# Nanobody design against the Holliday junction resolvase RuvX

The target is RuvX, a Holliday junction resolvase from Candidatus Verstraetearchaeota. The sequence used may cover just one domain of the protein.

Target sequence: MRALCVSNPLKVLRNEFFDFVVIGLDPGRRTGIAILADGELIEAYTVSEDELEREIAKILEDYPTHLIVFRIGKGTVPEKAILQIKRDERAKVEFVHEARMELPTKYRIKGLPKDARSALIIALSGAVGRPS

Starting nanobody: QVQLQESGGGLVQAGGSLRLSCAASERTDSIYDMGWFRQAPGREREFLAQINWYSGRTYYAESVKDRTTISRDNAKNTVYLEMNNLNADDTGIYFCAASEVLRIGREESFKYWGQGTQVTVSS

A model of the two together, with the target as the first chain:
């Protein structure tokens, strides 16, 4: 993705600081991304693998929070992207299995790309949906 | 099928305020966010504000966040933009837009667009 007018406004939530943010990543030919802030689905989309590192950098900048957790499903994420996440003191990386679940009503999004929907399920799966 | 109609544009004095409205012809389950953009003469269209229809969560461009408010009235299928302390740089065409996807501030994510309403700020 060319950062066309990269000045494309970053999200600024009026007077909002999140207690925690969870990012679901569904790796693949296109990587699905789902962003939950304090349990609310904020964004759900896909990016090409070439764009992933830049997109992660944007996410780390755009979400004011003390804790951001990246839950990564099956597949390969470039090492540079993982290292980028780990450099941020707020950030944790968890590798999870996509849970078999029906999405709660508040997360049902018509027309959501399949990989983004999988990323949302990954974000909701927690620590493998099983014992820690 | 979804049509957006802006209103409230016109001539405003510098230091004044604007209040724009955008009525949607219908509301479908597929529309999740609505937003406002503007295009000044000779410039690219820029994002101003966006609101999630279901949660009411709002997002603003950094350059205008201190003087801008987006709001909604679900019963009227209408979103509003209020902007205070206007100056000549605020002159331009203001567009309402609606999105079927969850992305913030990305012009290419908005599928439906109004025709725009002219706002002119005089000194």
């Amino acid at each position: 993705m060319r950062a066309l007018c990269v000045s494309n406004p970053l999200k600024v939530l009026r007077n909002e600081f999140f207690d925690f943010v969870v990012i679901g990543l569904d790796p693949g030919r296109r990587t699905g991304i789902a962003i939950l802030a304090d349990g609310e689905l904020i964004e759900a989309y896909t990016v090409s693998e070439d764009e992933l590192e830049r997109e992660i950098a944007k996410i780390l900048e755009d979400y004011p929070t003390h804790l951001i957790v990246f839950r990564i499903g099956k597949g390969t994420v470039p090492e540079k992207a993982i290292l980028q996440i780990k450099r941020d003191e707020r950030a944790k990386v968890e590798f999870v299995h996509e849970a078999r679940m029906e999405l709660p009503t508040k997360y049902r999004i018509k027309g959501l790309p399949k990989d983004a929907r999988s990323a949302l399920i990954i974000a909701l799966s927690g620590a493998v949906g099983r014992p820690s | 099928q979804v049509q957006l109609q802006e209103s409230g544009g016109g001539l405003v004095q510098a230091g004044g305020s604007l209040r724009l409205s955008c009525a949607a012809s219908e509301r479908t389950d597929s529309i999740y966010d609505m937003g406002w953009f503007r295009q000044a003469p000779g410039r690219e269209r820029e994002f101003l504000a966006q609101i999630n229809w279901y949660s009411g969560r709002t997002y603003y461009a950094e350059s205008v966040k201190d003087r801008t408010t987006i709001s909604r009235d679900n019963a009227k299928n209408t979103v509003y933009l209020e902007m205070n302390n206007l100056n000549a740089d605020d002159t331009g065409i203001y567009f309402c837009a609606a999105s079927e996807v969850l992305r913030i501030g990305r012009e290419e994510s908005f599928k439906y667009w109004g025709q725009g309403t002219q706002v002119t700020v005089s000194s």

The site centres on target strand residues E40 to V47, which mix acidic and hydrophobic side chains. Around them lie E55 and K58 in a helix, a loop near V12, and a loop running from K106 to P113. The nanobody's CDR3 lies along the strand, with CDR1 and CDR2 nearby. Both chains are numbered sequentially, without an antibody numbering scheme.

Every structure and outcome here is computed, so a model's view of the interface, rather than an experiment, decides how a design fares. Each round mutates the parent, the best nanobody so far, and only a variant that improves on it is carried forward.

## Round 1: R106S

Nanobody R106, in CDR3, forms a salt bridge with target E55 and sits near the like-charged target K58. With serine here, the nanobody is expected to be a much weaker binder, and the model cannot place it reliably. Serine is short and neutral, so losing arginine's reach or charge probably outweighs any relief from repulsion.

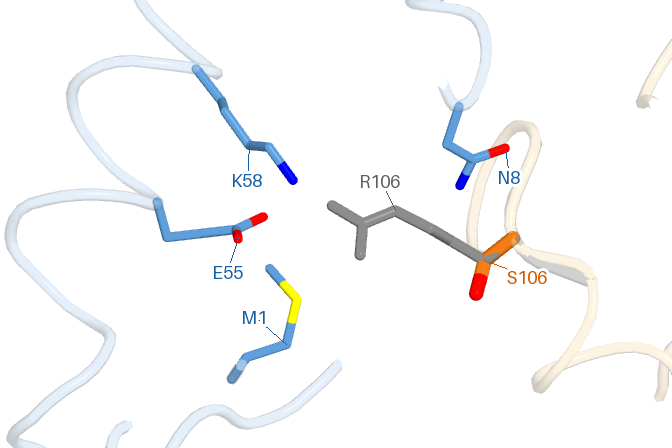
R106S overlaid on the parent's pose, with the old side chain gray, the new one orange, and target residues including E55 and K58 blue. Only one of the repeated predictions is pictured each time, with dashes for its possible hydrogen bonds; the text counts only contacts that most of the models share.

## Round 2: I104W

CDR3 residue I104 rests against target K11 and E43 and makes a backbone hydrogen bond to E43. Tryptophan is expected to reduce affinity. No dependable pose emerges, but the large ring may crowd a spot where the backbone must approach the strand.

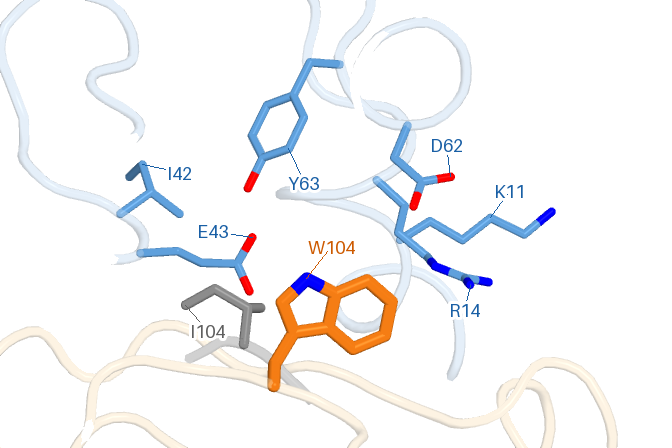
I104W with target residues including K11, I42 and E43.

## Round 3: S55P and R106N

S55, in CDR2, only grazes target E40, while R106 pairs with target E55. The double mutant is far less likely to bind, by the model, and its position is uncertain. Round 1 makes the loss of arginine the likelier cause, although proline is not tested separately.

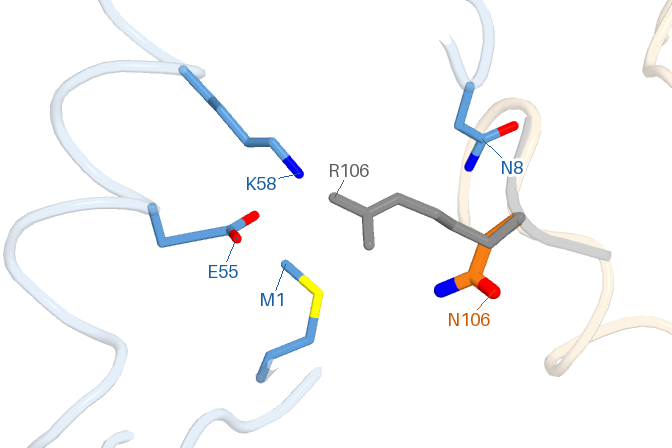
R106N overlaid on the parent's pose, with target N8, E55 and K58.

## Round 4: L102N and G105S

In CDR3, L102 lies against target L41, E43 and I109, and its backbone hydrogen-bonds to that of target A44. Nanobody G105 brushes target P9. The modelled interaction gets much weaker, leaving no settled pose. Polar asparagine may suit the hydrophobic neighbours poorly, or the loop may need glycine's flexibility.

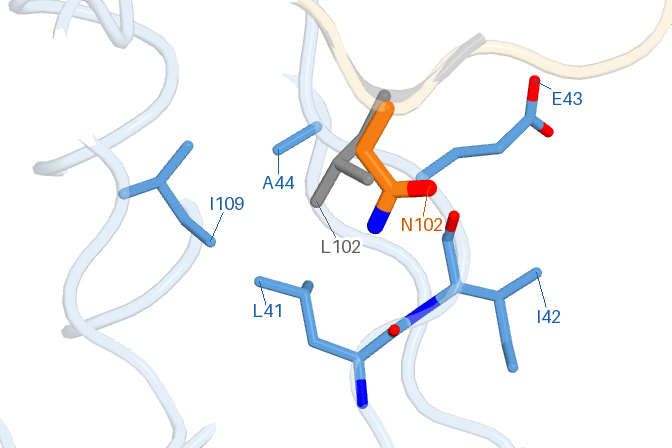
L102N overlaid on the parent's pose, with target L41, E43, A44 and I109.

## Round 5: R103E

R103, also in CDR3, forms salt bridges with target E43 and E55 and leans on target Y45. This variant is predicted to bind far more weakly. It has no trustworthy pose, plausibly because a carboxylate now faces two glutamates in place of their positive partner.

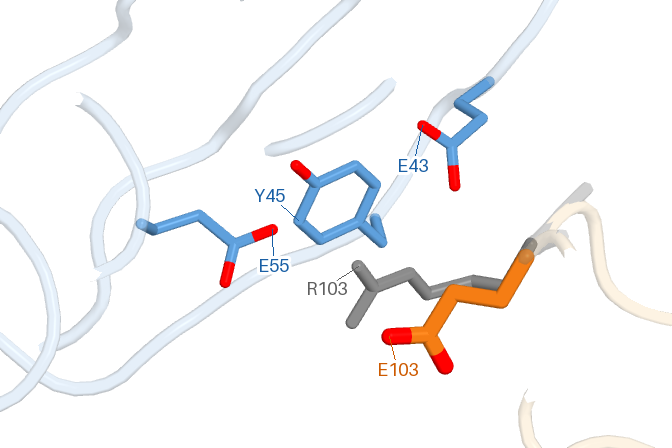
R103E overlaid on the parent's pose, with target E43, Y45 and E55.

## Round 6: D33A, S55P and T58V

D33, in CDR1, has no lasting target contact. In CDR2, S55 grazes target E40 and T58 grazes target V12 and L13. Together the mutations are expected to enhance affinity, and this variant becomes the parent.

A33 and P55 make no consistent contact, V58 just brushes target V12, and nanobody R57 and K65 stop packing against target I42 and V12, respectively. These contacts do not explain the gain, and no single mutation can take the credit.

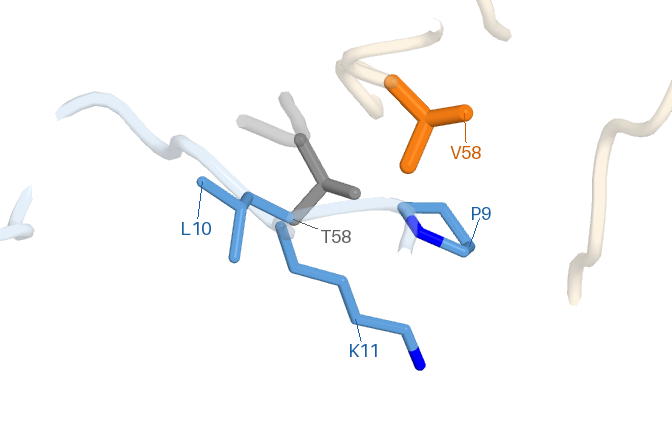
T58V with target P9, L10 and K11.

## Round 7: D29Y and R106N

CDR1 residue D29 forms a salt bridge with target K110. In this parent, R106 pairs with target D62 and remains near target K58. The result is expected to be a far weaker binder, with no reliable placement. Both mutations remove a charge pair, so either could contribute.

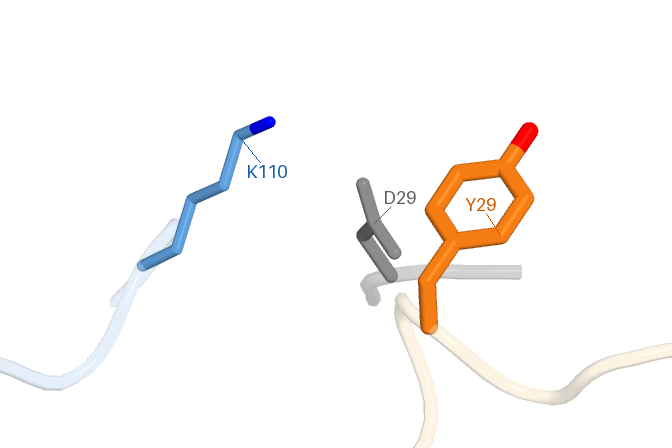
D29Y with target K110.

## Round 8: R103V

R103 still bridges target E43 and E55 and lies against Y45. With valine, the modelled interaction gets much weaker and the pose is unresolved. Valine introduces no negative charge, so repulsion is probably not the whole story of round 5. Arginine's own contacts seem to matter.

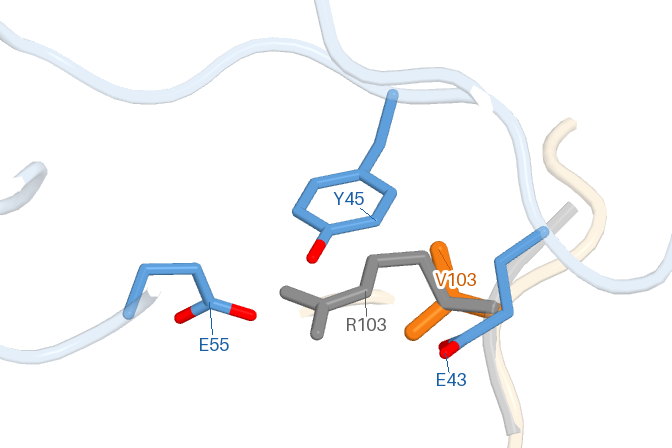
R103V overlaid on the parent's pose, with target E43, Y45 and E55.

## Round 9: P55G, G56I and R103S

CDR2 residues P55 and G56 have no regular contact with the target, whereas R103 engages target E43, Y45 and E55. By the model, this variant is much less likely to bind, and no clear pose is found. Losing R103 could suffice, though the CDR2 mutations may also reshape their loop.

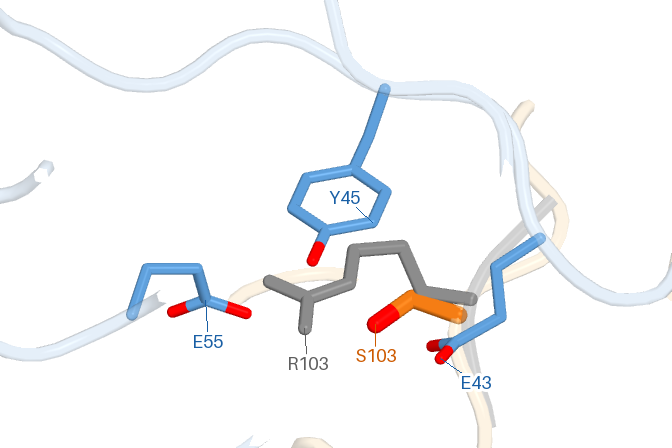
R103S overlaid on the parent's pose, with target E43, Y45 and E55.

## Round 10: Y32H

Y32, in CDR1, touches target I109 and hydrogen-bonds to the backbone of target K110 and G111. The histidine variant is predicted to bind much more tightly and becomes the parent.

H32 keeps the hydrogen bond to G111 and settles against target G111 and L112. The pose shifts, bringing nanobody Y54 onto target L41 and I109 with a hydrogen bond to the backbone of target K106. R103 loses its salt bridge with target E43. The smaller ring probably lets CDR1 and CDR2 fit this target loop together.

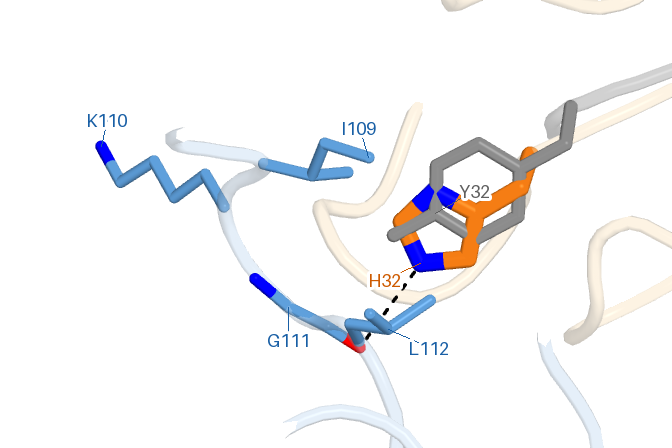
Y32H with target I109, K110, G111 and L112.

## Round 11: Y54I

CDR2 residue Y54 contacts target L41, K106 and I109 and hydrogen-bonds to the K106 backbone. Isoleucine leaves predicted affinity about the same, so the parent stays. In a shifted pose, I54 keeps only the I109 contact, and nanobody H32 now touches I109 too. That hydrophobic packing may make up for what tyrosine provided.

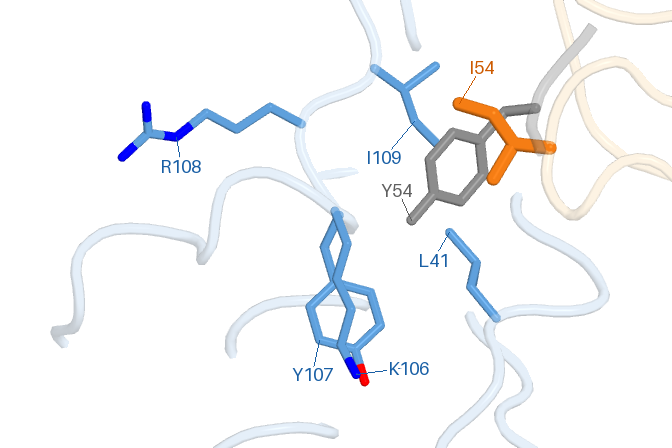
Y54I with target residues including L41, K106 and I109.

## Round 12: H32Y, A33E and R106V

H32 holds target G111 and L112, A33 has no stable contact, and R106 lies against target K58. The combination is expected to reduce affinity sharply, and the model finds no convincing pose. It reverses round 10 and removes R106, so there are two likely causes, and the effect of E33 remains unknown.

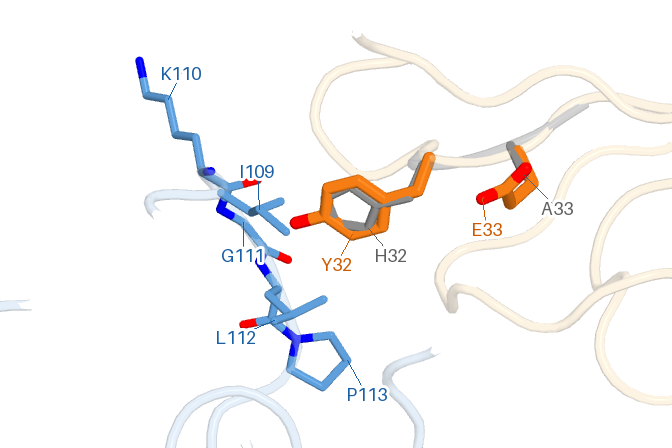
H32Y and A33E overlaid on the parent's pose, with target I109 to P113.

## Round 13: Y54R

Y54 sits against target L41, K106 and I109, with its hydrogen bond to the K106 backbone. With arginine, the nanobody is predicted to bind more weakly.

The pose moves, and R54 hydrogen-bonds to the backbone of target R108 without the former packing. Nanobody R103 regains its salt bridge with target E43, while nanobody V101 leaves target Y45. Since isoleucine is tolerated, position 54 seems to prefer hydrophobic contact to a positive charge beside this basic loop.

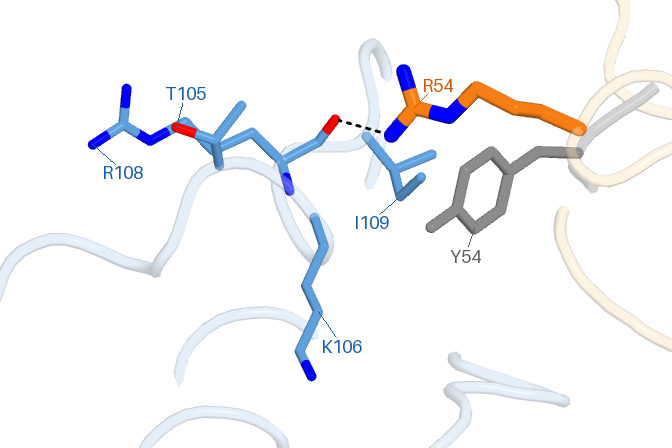
Y54R with the parent overlaid on the new pose, showing target T105, K106, R108 and I109.

## Round 14: D29F, H32Y and Y54R

All three residues meet the same target loop: D29 at K110, H32 at G111 and L112, and Y54 at K106 and I109. The modelled interaction gets far weaker, with no well-defined pose. Rounds 10 and 13 already count against Y32 and R54, so little can be inferred about F29.

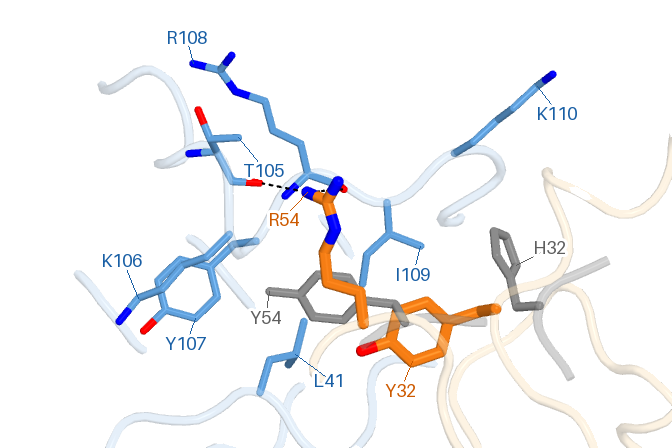
Y54R and H32Y with target residues including L41, K106, I109 and K110.

## Round 15: V101Q

V101, in CDR3, touches target Y45 and P113. The glutamine variant is about as likely to bind as the parent, by the model, and is not kept. The pose shifts, Q101 stays on Y45 and hydrogen-bonds to the backbone of target T46, and nanobody R106 again pairs with target E55. These polar gains may simply offset the lost P113 contact.

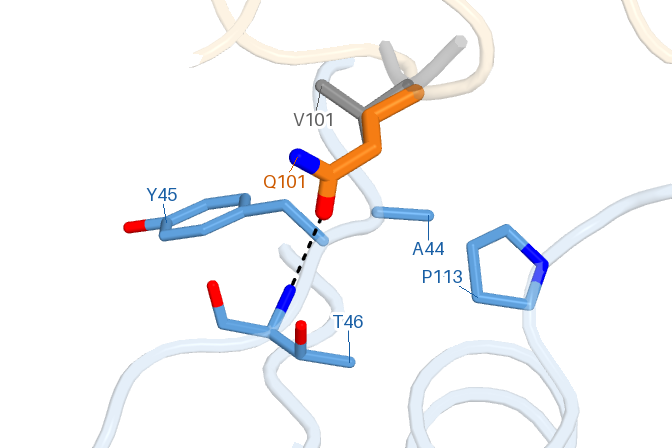
V101Q with target A44, Y45, T46 and P113.

## Round 16: V58Y and V101W

CDR2 residue V58 makes no persistent contact, while V101 touches target Y45 and P113. This variant is expected to be a stronger binder and takes over as the parent.

With a shift in pose, W101 spreads across target Y45, T46, P113 and A116, whereas Y58 has no steady partner. The broad indole ring covering more surface is the likelier explanation, but the two mutations are not tested apart.

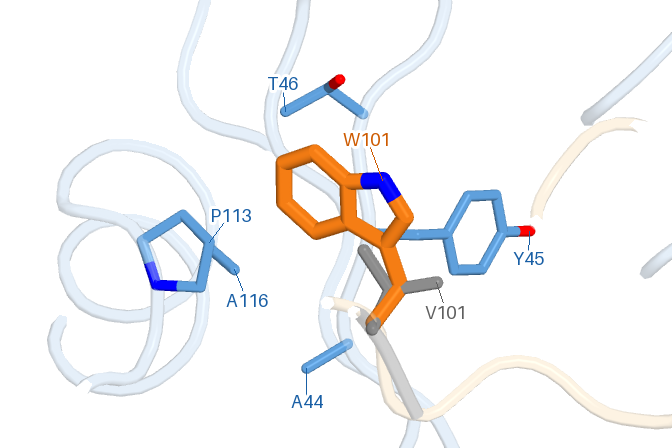
V101W with target A44, Y45, T46, P113 and A116.

## Round 17: P55L and L102R

P55 now skims target E40 and L41. L102 lies against target E43 and A44, pairing its backbone with A44. The mutations are expected to reduce affinity greatly, and the nanobody cannot be placed with confidence. A long, charged side chain may fit poorly along the strand, though losing proline's rigidity could also matter.

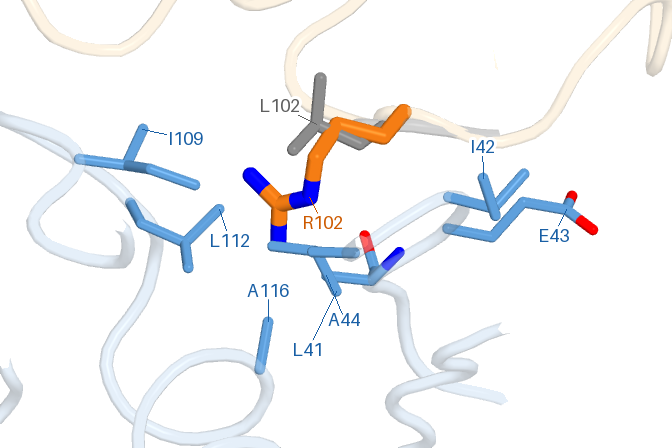
L102R overlaid on the parent's pose, with target residues including L41, E43, A44 and I109.

## Round 18: R57L, L102V and I104M

R57, in CDR2, forms a salt bridge with target E40, while L102 and I104 hold CDR3 against target E43 and A44. The variant is predicted to bind much more weakly and lacks a reliable pose. The lost charge pair, altered packing on the strand, or both could be responsible.

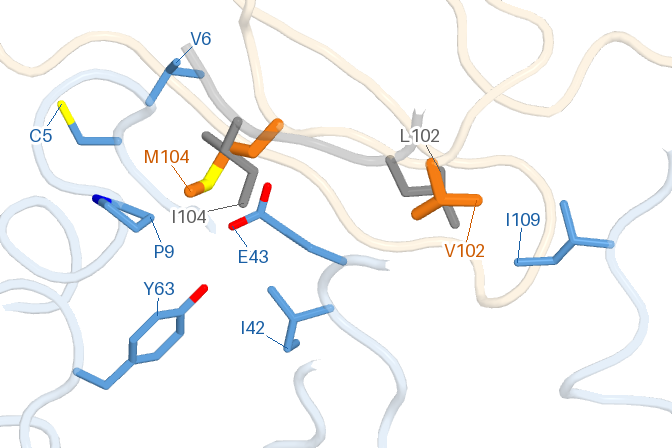
L102V and I104M with target residues including P9, I42, E43 and I109.

## The final design

The best design comes from round 16 and differs from the start by Y32H, D33A, S55P, T58Y and V101W. It is expected to be a much stronger binder than the starting nanobody, and its interface is modelled with confidence.

Final nanobody: QVQLQESGGGLVQAGGSLRLSCAASERTDSIHAMGWFRQAPGREREFLAQINWYPGRYYYAESVKDRTTISRDNAKNTVYLEMNNLNADDTGIYFCAASEWLRIGREESFKYWGQGTQVTVSS

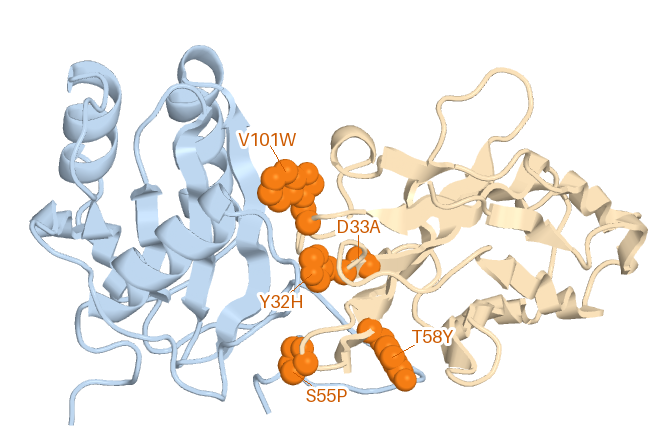
The whole final complex, with the target pale blue, the nanobody pale orange, and side chains that differ from the start as orange spheres.

## What this target wants from a binder

The predictions favor a CDR3 held along the target strand by backbone hydrogen bonds, from L102 to target A44 and from I104 to target E43. Leucine and isoleucine are the safest choices there, although L102 is only ever mutated alongside other residues. Position 101 has room for a broad aromatic ring over target Y45, T46, P113 and A116.

They also favor arginine at nanobody position 103, reaching target Y45 and E55, and at 106. Every variant lacking either fares far worse in the model, though R106's final contact, a like charge near target K58, does not explain its importance.

At the target's K106 to P113 loop, the model prefers compact, hydrogen-bonding histidine at nanobody position 32 and a hydrophobic residue, tyrosine or isoleucine, at 54. Nanobody D29 and R57 complement the charges of target K110 and E40, though neither is tested alone.

The changes to avoid, on these predictions, are replacing either CDR3 arginine, putting tryptophan at 104 or arginine at 54, and returning to tyrosine at 32.